A phenylalanine on a β-strand was the most distinctive residue of this site on a peptidase from Bacteroidota. Its ring lay near a strand leucine and glutamate, with a short, polar helix alongside. The binder was a 94-residue minibinder that faced the site with two helices.

Target sequence: MGTSLWKVTALRDNSKLKKGMSAEIFQANSVNKPSQRVICENLNSKYGTSISEGSCGLTNFDIIKLS

Starting binder: HKRAKLRHYRRLLRLFRRRIKELKRILKRQAKKLKKLKKALKKAKGKKKKKAKKLKAAIAQTRANMRINRRNLRQYRRAMRNKRRAMRRLRASA

A model of the two together, with the target as the first chain:
């Protein structure tokens, strides 16, 4: 298990989530996509927003493995 | 192919450098925000219960955001070192 880098991009507006918001997320010791909780945390930390975890369901994102 | 792989590494390094700069700016702003919130809390504590409660929540959220940003910054720095080492090896290979 190594570190993977993912890019997530919002495909649509959903409450405080805005289409086009994006984050690059490292997943340590995991081959899995980032969870909705992790996506929410990374977007809020990047943009200074208060997006709820419920707004960050995985179907709202384009999720690409960068490495 | 070697050339394509080097271009890919260079693109990743540019992304990492941009993200590191962005994280440093965000962390600097958050540190200033945290100082202001702590000052405001000290003035409100014991006198303005509702305001103090809101300020404690804002401090906790700012600290949580800073923790995530610091972790990400460490990860980008590590990733940059690893990619630079990989590029040196690739350039040295026949």
């Amino acid at each position: 298990m190594g570190t993977s880098l993912w890019k997530v991009t919002a495909l649509r507006d959903n409450s405080k989530l805005k289409k086009g918001m994006s984050a690059e997320i490292f997943q340590a010791n995991s081959v899995n996509k980032p969870s909705q909780r992790v996506i929410c945390e990374n977007l809020n930390s990047k943009y200074g927003t208060s997006i709820s975890e419920g707004s960050c369901g995985l179907t709202n994102f384009d999720i690409i493995k960068l490495s | 192919h070697k050339r394509a792989k080097l271009r890919h590494y260079r693109r990743l390094l540019r992304l990492f450098r941009r993200r590191i700069k962005e994280l440093k700016r965000i962390l600097k702003r958050q540190a200033k925000k945290l100082k202001k919130l702590k000052k405001a809390l000290k003035k409100a504590k014991g006198k303005k219960k509702k305001k103090a409660k809101k300020l404690k929540a804002a401090i906790a959220q700012t600290r949580a955001n800073m923790r995530i940003n610091r972790r990400n910054l460490r990860q980008y720095r590590r990733a940059m070192r690893n990619k630079r080492r990989a590029m040196r090896r690739l350039r040295a290979s026949a």

All structures and binding effects described here were computed, so however plausible, they remain unmeasured predictions. Each round made one substitution in the current lead, initially the starting binder, and was compared with that lead.

The first round changed the binder's glutamine 75 to valine in helix 2, where the glutamine had rested against that target phenylalanine, Phe26. With this substitution, predicted affinity stayed about where it was, and the lead was kept. Valine also touched the ring, suggesting that the contact needed no amide. Elsewhere the binder gained hydrogen bonds to the target's helix backbone and lost the salt bridge from its Arg19 to target Glu24.

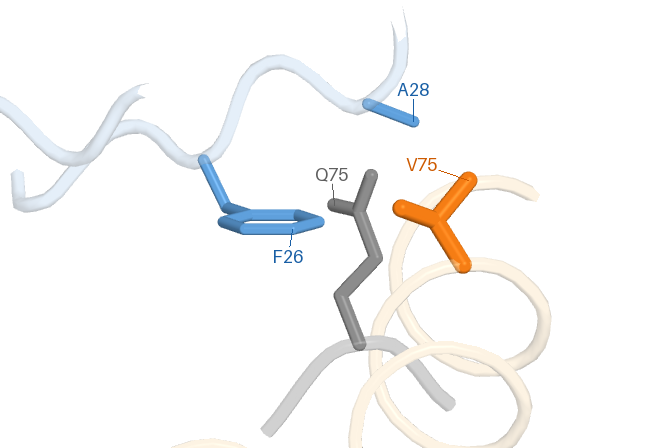
Glutamine 75 to valine near target Phe26 and Ala28, with the old side chain gray, the new one orange and target residues blue. Here and below, any dashes link polar atoms that lie close in one sampled model; the text goes by what most predictions agree on, which may be fewer bonds.

Round two took the same Phe26 neighbor, binder glutamine 75, to glycine. The variant's modelled engagement with the target faded. Glycine hardly reached the ring, and the Arg19 salt bridge was again lost. Since valine had been tolerated without that bridge, the likelier causes were the missing side chain and glycine's tendency to loosen helices.

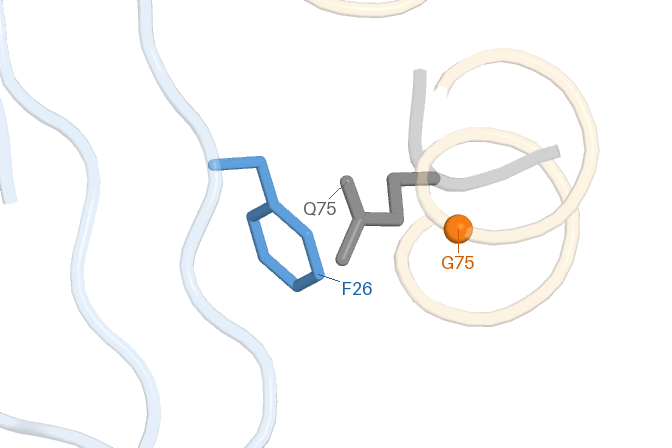
Glutamine 75 to glycine beside target Phe26.

In helix 1, round three changed binder glutamine 30 to histidine; the glutamine had only grazed target Ser45. If this substitution were made, the prediction ran, binding would probably be compromised. The variant could not be placed reliably on the target, and so faint an original contact did not explain why.

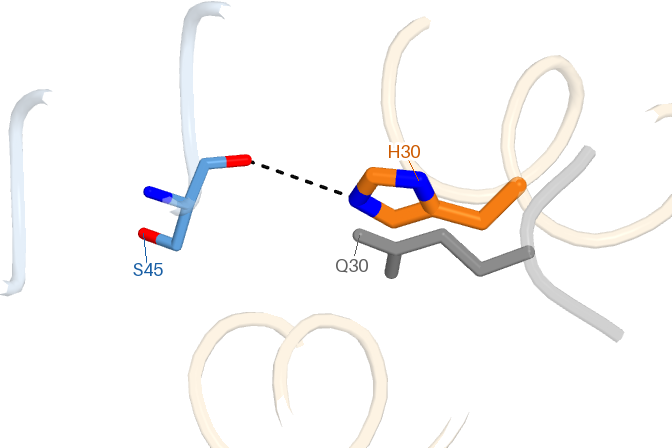
Glutamine 30 to histidine near target Ser45.

Round four changed binder asparagine 72 to leucine, at a helix 2 position that had hydrogen-bonded to target Asn42. Introducing leucine lowered predicted binding. The new side chain merely brushed target Ser45, and the binder shifted, losing its Arg19 salt bridge and the contact of its Asn65 with Ser45. Leucine is close to asparagine in size but has no hydrogen-bonding side chain, so the amide may have helped to position the helix.

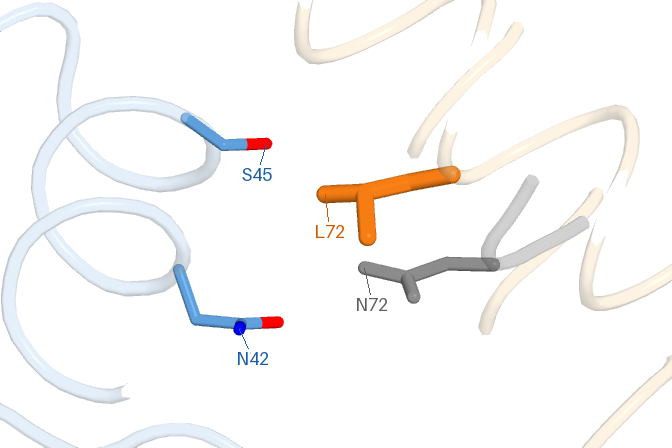
Asparagine 72 to leucine, with target Asn42 and Ser45.

Round five changed binder tyrosine 76 to phenylalanine, one turn further along, where the tyrosine had lain against target Phe26. With this substitution, computed affinity rose sharply, and the variant became the current lead. The ring kept its Phe26 contact and also met target Glu24. The two side chains differ only by a hydroxyl, which is costly to bury without a partner, so removing it plausibly let the ring settle closer to the strands.

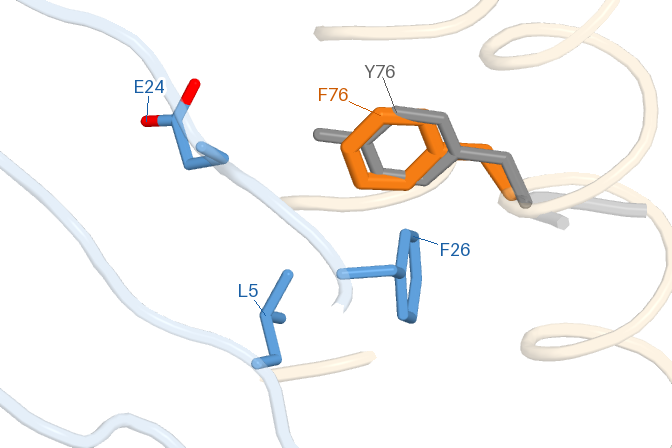
Tyrosine 76 to phenylalanine among target Leu5, Glu24 and Phe26.

Round six changed binder lysine 42 to alanine at a helix 1 position with no lasting target contact. The variant's predicted engagement remained about steady, and the substitution was not kept. Alanine made no regular contact either, as expected for a position away from the interface.

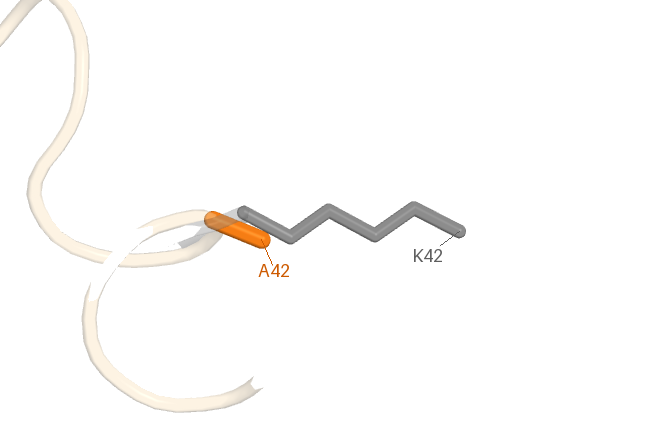
Lysine 42 to alanine, with no target residue near enough to draw.

Round seven changed binder alanine 79 to valine, another helix 2 residue that sat against target Phe26. Were this substitution made, binding was expected to be severely compromised. Valine still touched the ring, but a salt bridge between binder Arg71 and target Glu41 disappeared. The space probably suited only a small side chain, with the branched valine nudging the helix out of place.

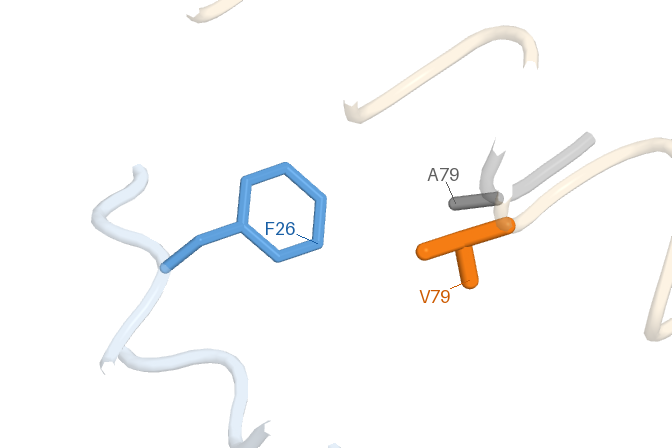
Alanine 79 to valine against target Phe26.

Round eight changed binder isoleucine 68 to phenylalanine, where helix 2 had leaned on target Glu41 and Ser45. Introducing the ring greatly lowered modelled binding. It kept both contacts and reached target Asn42, but the salt bridges from binder Arg19 and Arg71 were lost, despite a new one from binder Glu22 to target Lys46. The extra bulk may have forced the binder to sit differently against the target's helix.

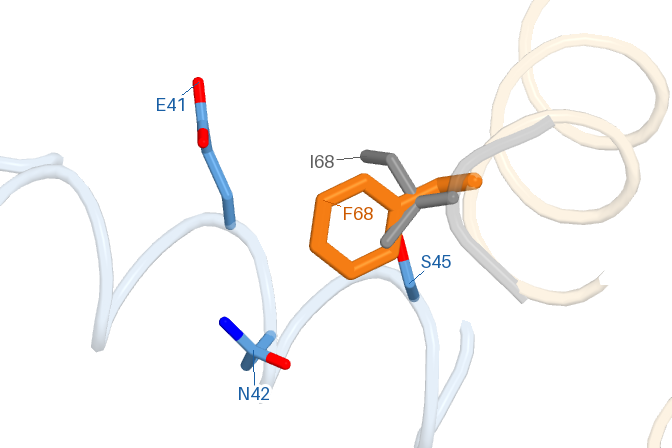
Isoleucine 68 to phenylalanine, with target Glu41, Asn42 and Ser45.

Round nine returned to the hydrogen-bond partner of target Asn42, changing binder asparagine 72 to histidine. With histidine, predicted affinity fell steeply. The ring touched Asn42 without bonding to it, and target Glu24 lost its contacts with binder Leu15 and Phe76 and its bridge to Arg19, although some contacts formed elsewhere. Polarity alone seemed insufficient here; asparagine's reach and geometry probably mattered too.

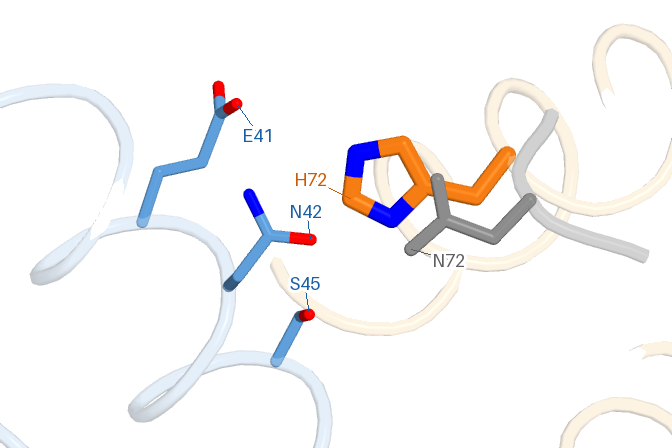
Asparagine 72 to histidine, with target Glu41, Asn42 and Ser45.

Round ten changed binder arginine 19 to glutamate in helix 1. The arginine had both lain against target Glu24 and formed a salt bridge with it. The variant's computed engagement dropped away sharply. Glutamate still touched Glu24, but this put two negative charges side by side, most likely turning attraction into repulsion.

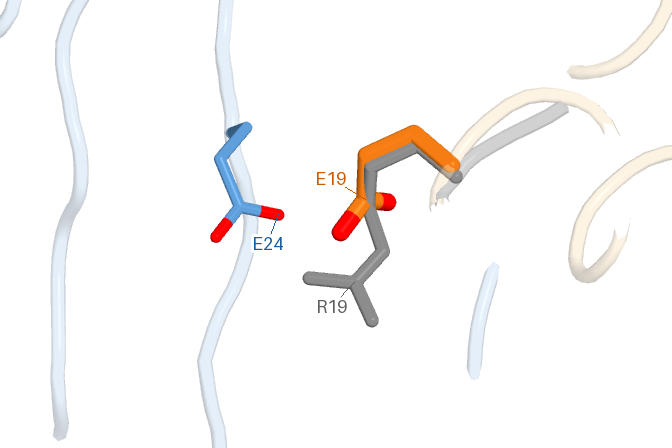
Arginine 19 to glutamate opposite target Glu24.

Round eleven changed binder isoleucine 26 to methionine, a helix 1 residue that had rested on target Lys46. If methionine were introduced, the modelling indicated, binding would probably be weaker. The Lys46 contact survived, so the contacts offered no clear explanation. The more flexible methionine may have paid a higher price for being held still.

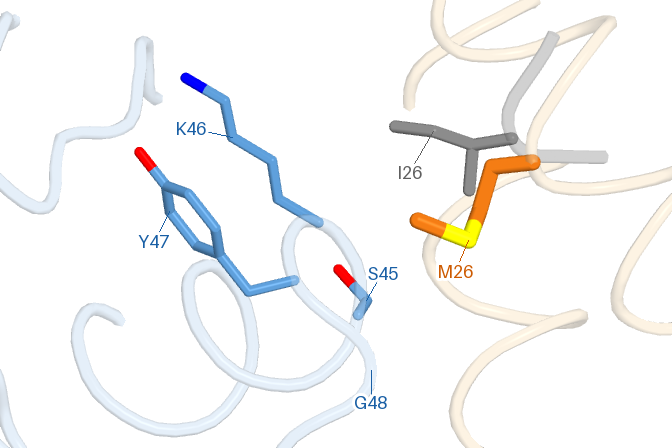
Isoleucine 26 to methionine near target Ser45, Lys46, Tyr47 and Gly48.

Round twelve changed binder glutamate 22 to lysine, one turn earlier, where the glutamate had only just reached target Lys46. Introducing lysine lowered predicted binding by a wide margin. It set a positive charge near Lys46, and among other rearrangements binder Leu15 came away from target Glu24. Repulsion was the likely cause, as charges act even between side chains that scarcely touch.

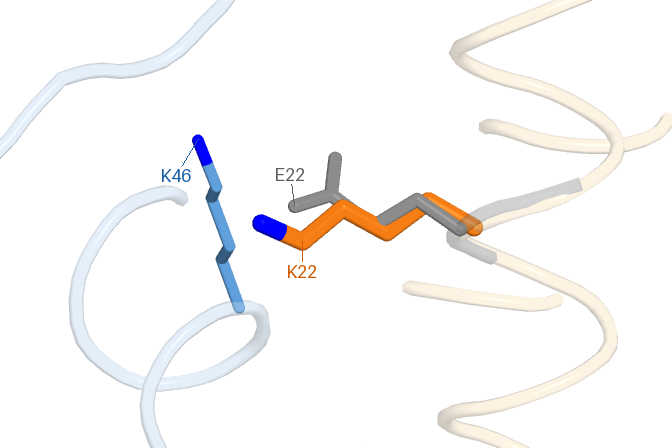
Glutamate 22 to lysine near target Lys46.

Round thirteen changed binder leucine 15 to phenylalanine at a helix 1 position that had contacted target Glu24. With this substitution, modelled affinity fell a long way. The ring touched Glu24 and target Leu66, but binder Phe16 parted from target Leu5, and binder Phe76 from Glu24. The larger side chain apparently gained its extra contact by displacing its neighbors.

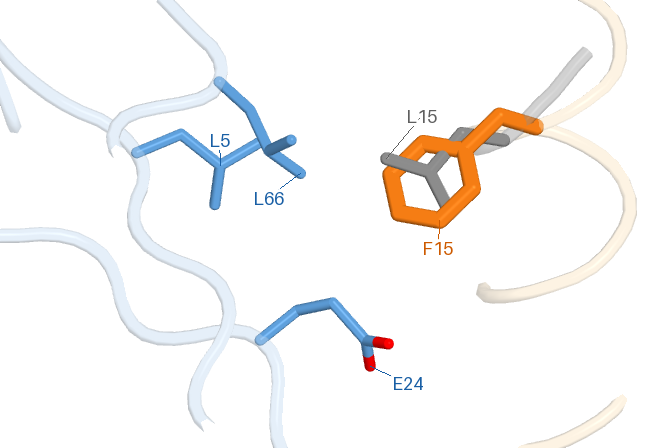
Leucine 15 to phenylalanine among target Leu5, Glu24 and Leu66.

Round fourteen changed binder asparagine 69 to alanine in helix 2. The asparagine had lain against target Ser45, hydrogen-bonding to its side chain and backbone. The variant's predicted engagement strengthened, and it became the current lead, retaining Phe76. Ala69 bonded to Ser45 through its own backbone, while binder Asn65 gained contact and a hydrogen bond with target Asn44, and binder Gln61 reached target Ser50. The small, helix-favoring alanine probably let the two helices approach more closely.

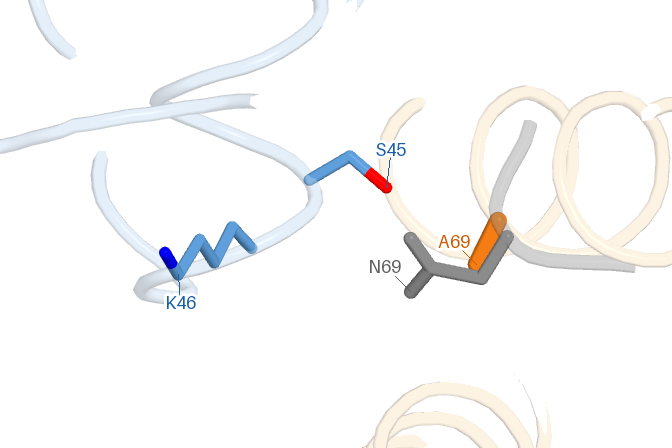
Asparagine 69 to alanine beside target Ser45 and Lys46.

Round fifteen revisited the salt bridge to target Glu24, changing binder arginine 19 to tyrosine. If this substitution were made, predicted binding would probably be little affected, so the lead kept its arginine. Tyrosine lay against target Leu5 and Glu24, and binder Glu22 formed a bridge to target Lys46, while binder Leu15, Ile68 and Gln75 each lost a contact. Gains and losses may have cancelled. Set beside the glutamate variant, this suggested that avoiding repulsion mattered more than keeping the bridge.

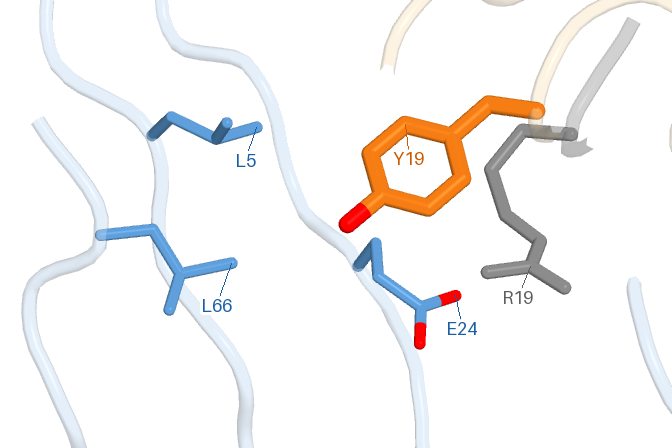
Arginine 19 to tyrosine, with target Leu5, Glu24 and Leu66.

Round sixteen changed binder asparagine 72 to tyrosine, at the position still hydrogen-bonded to target Asn42. Introducing tyrosine lowered predicted binding drastically. No dependable bound arrangement emerged, so its contacts could not be read. Like leucine and histidine, it presumably could not reproduce the amide's bond, and its bulk may have added crowding.

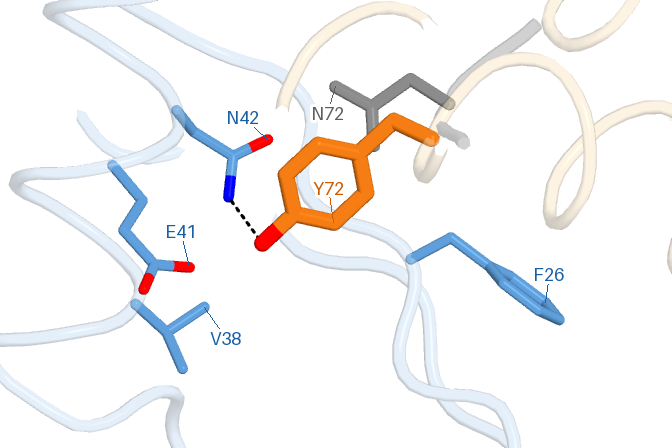
Asparagine 72 to tyrosine near target Phe26, Val38, Glu41 and Asn42.

The best design overall was the lead from round fourteen, carrying tyrosine 76 to phenylalanine and asparagine 69 to alanine. Its interface was modelled with confidence, and its predicted binding was far better than that of the starting binder.

Final binder: HKRAKLRHYRRLLRLFRRRIKELKRILKRQAKKLKKLKKALKKAKGKKKKKAKKLKAAIAQTRANMRIARRNLRQFRRAMRNKRRAMRRLRASA

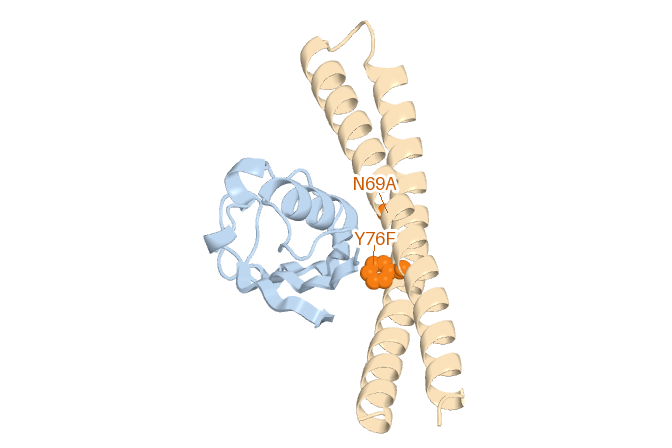
The final complex, with the target pale blue, the binder pale orange and the side chains that differed from the start as orange spheres.

On the target's strands, the predictions favored a snug, mostly nonpolar cover for Phe26, supplied by binder Phe16, Gln75, Phe76 and Ala79. Position 76 did best with a ring lacking the hydroxyl, 79 with alanine, and 75 with glutamine or valine rather than glycine. Facing target Glu24, they favored leucine at binder position 15 and arginine or tyrosine at 19.

Along the target's helix, they favored asparagine at binder position 72 to bond with Asn42, isoleucine at 26 and 68, and alanine at 69, with binder Asn65 bonding to the target's backbone nearby. They disfavored like charges opposite target Glu24 or Lys46, histidine at binder position 30, every replacement tried for Asn72, and extra bulk at binder positions 15, 68 and 79, even where it added a contact.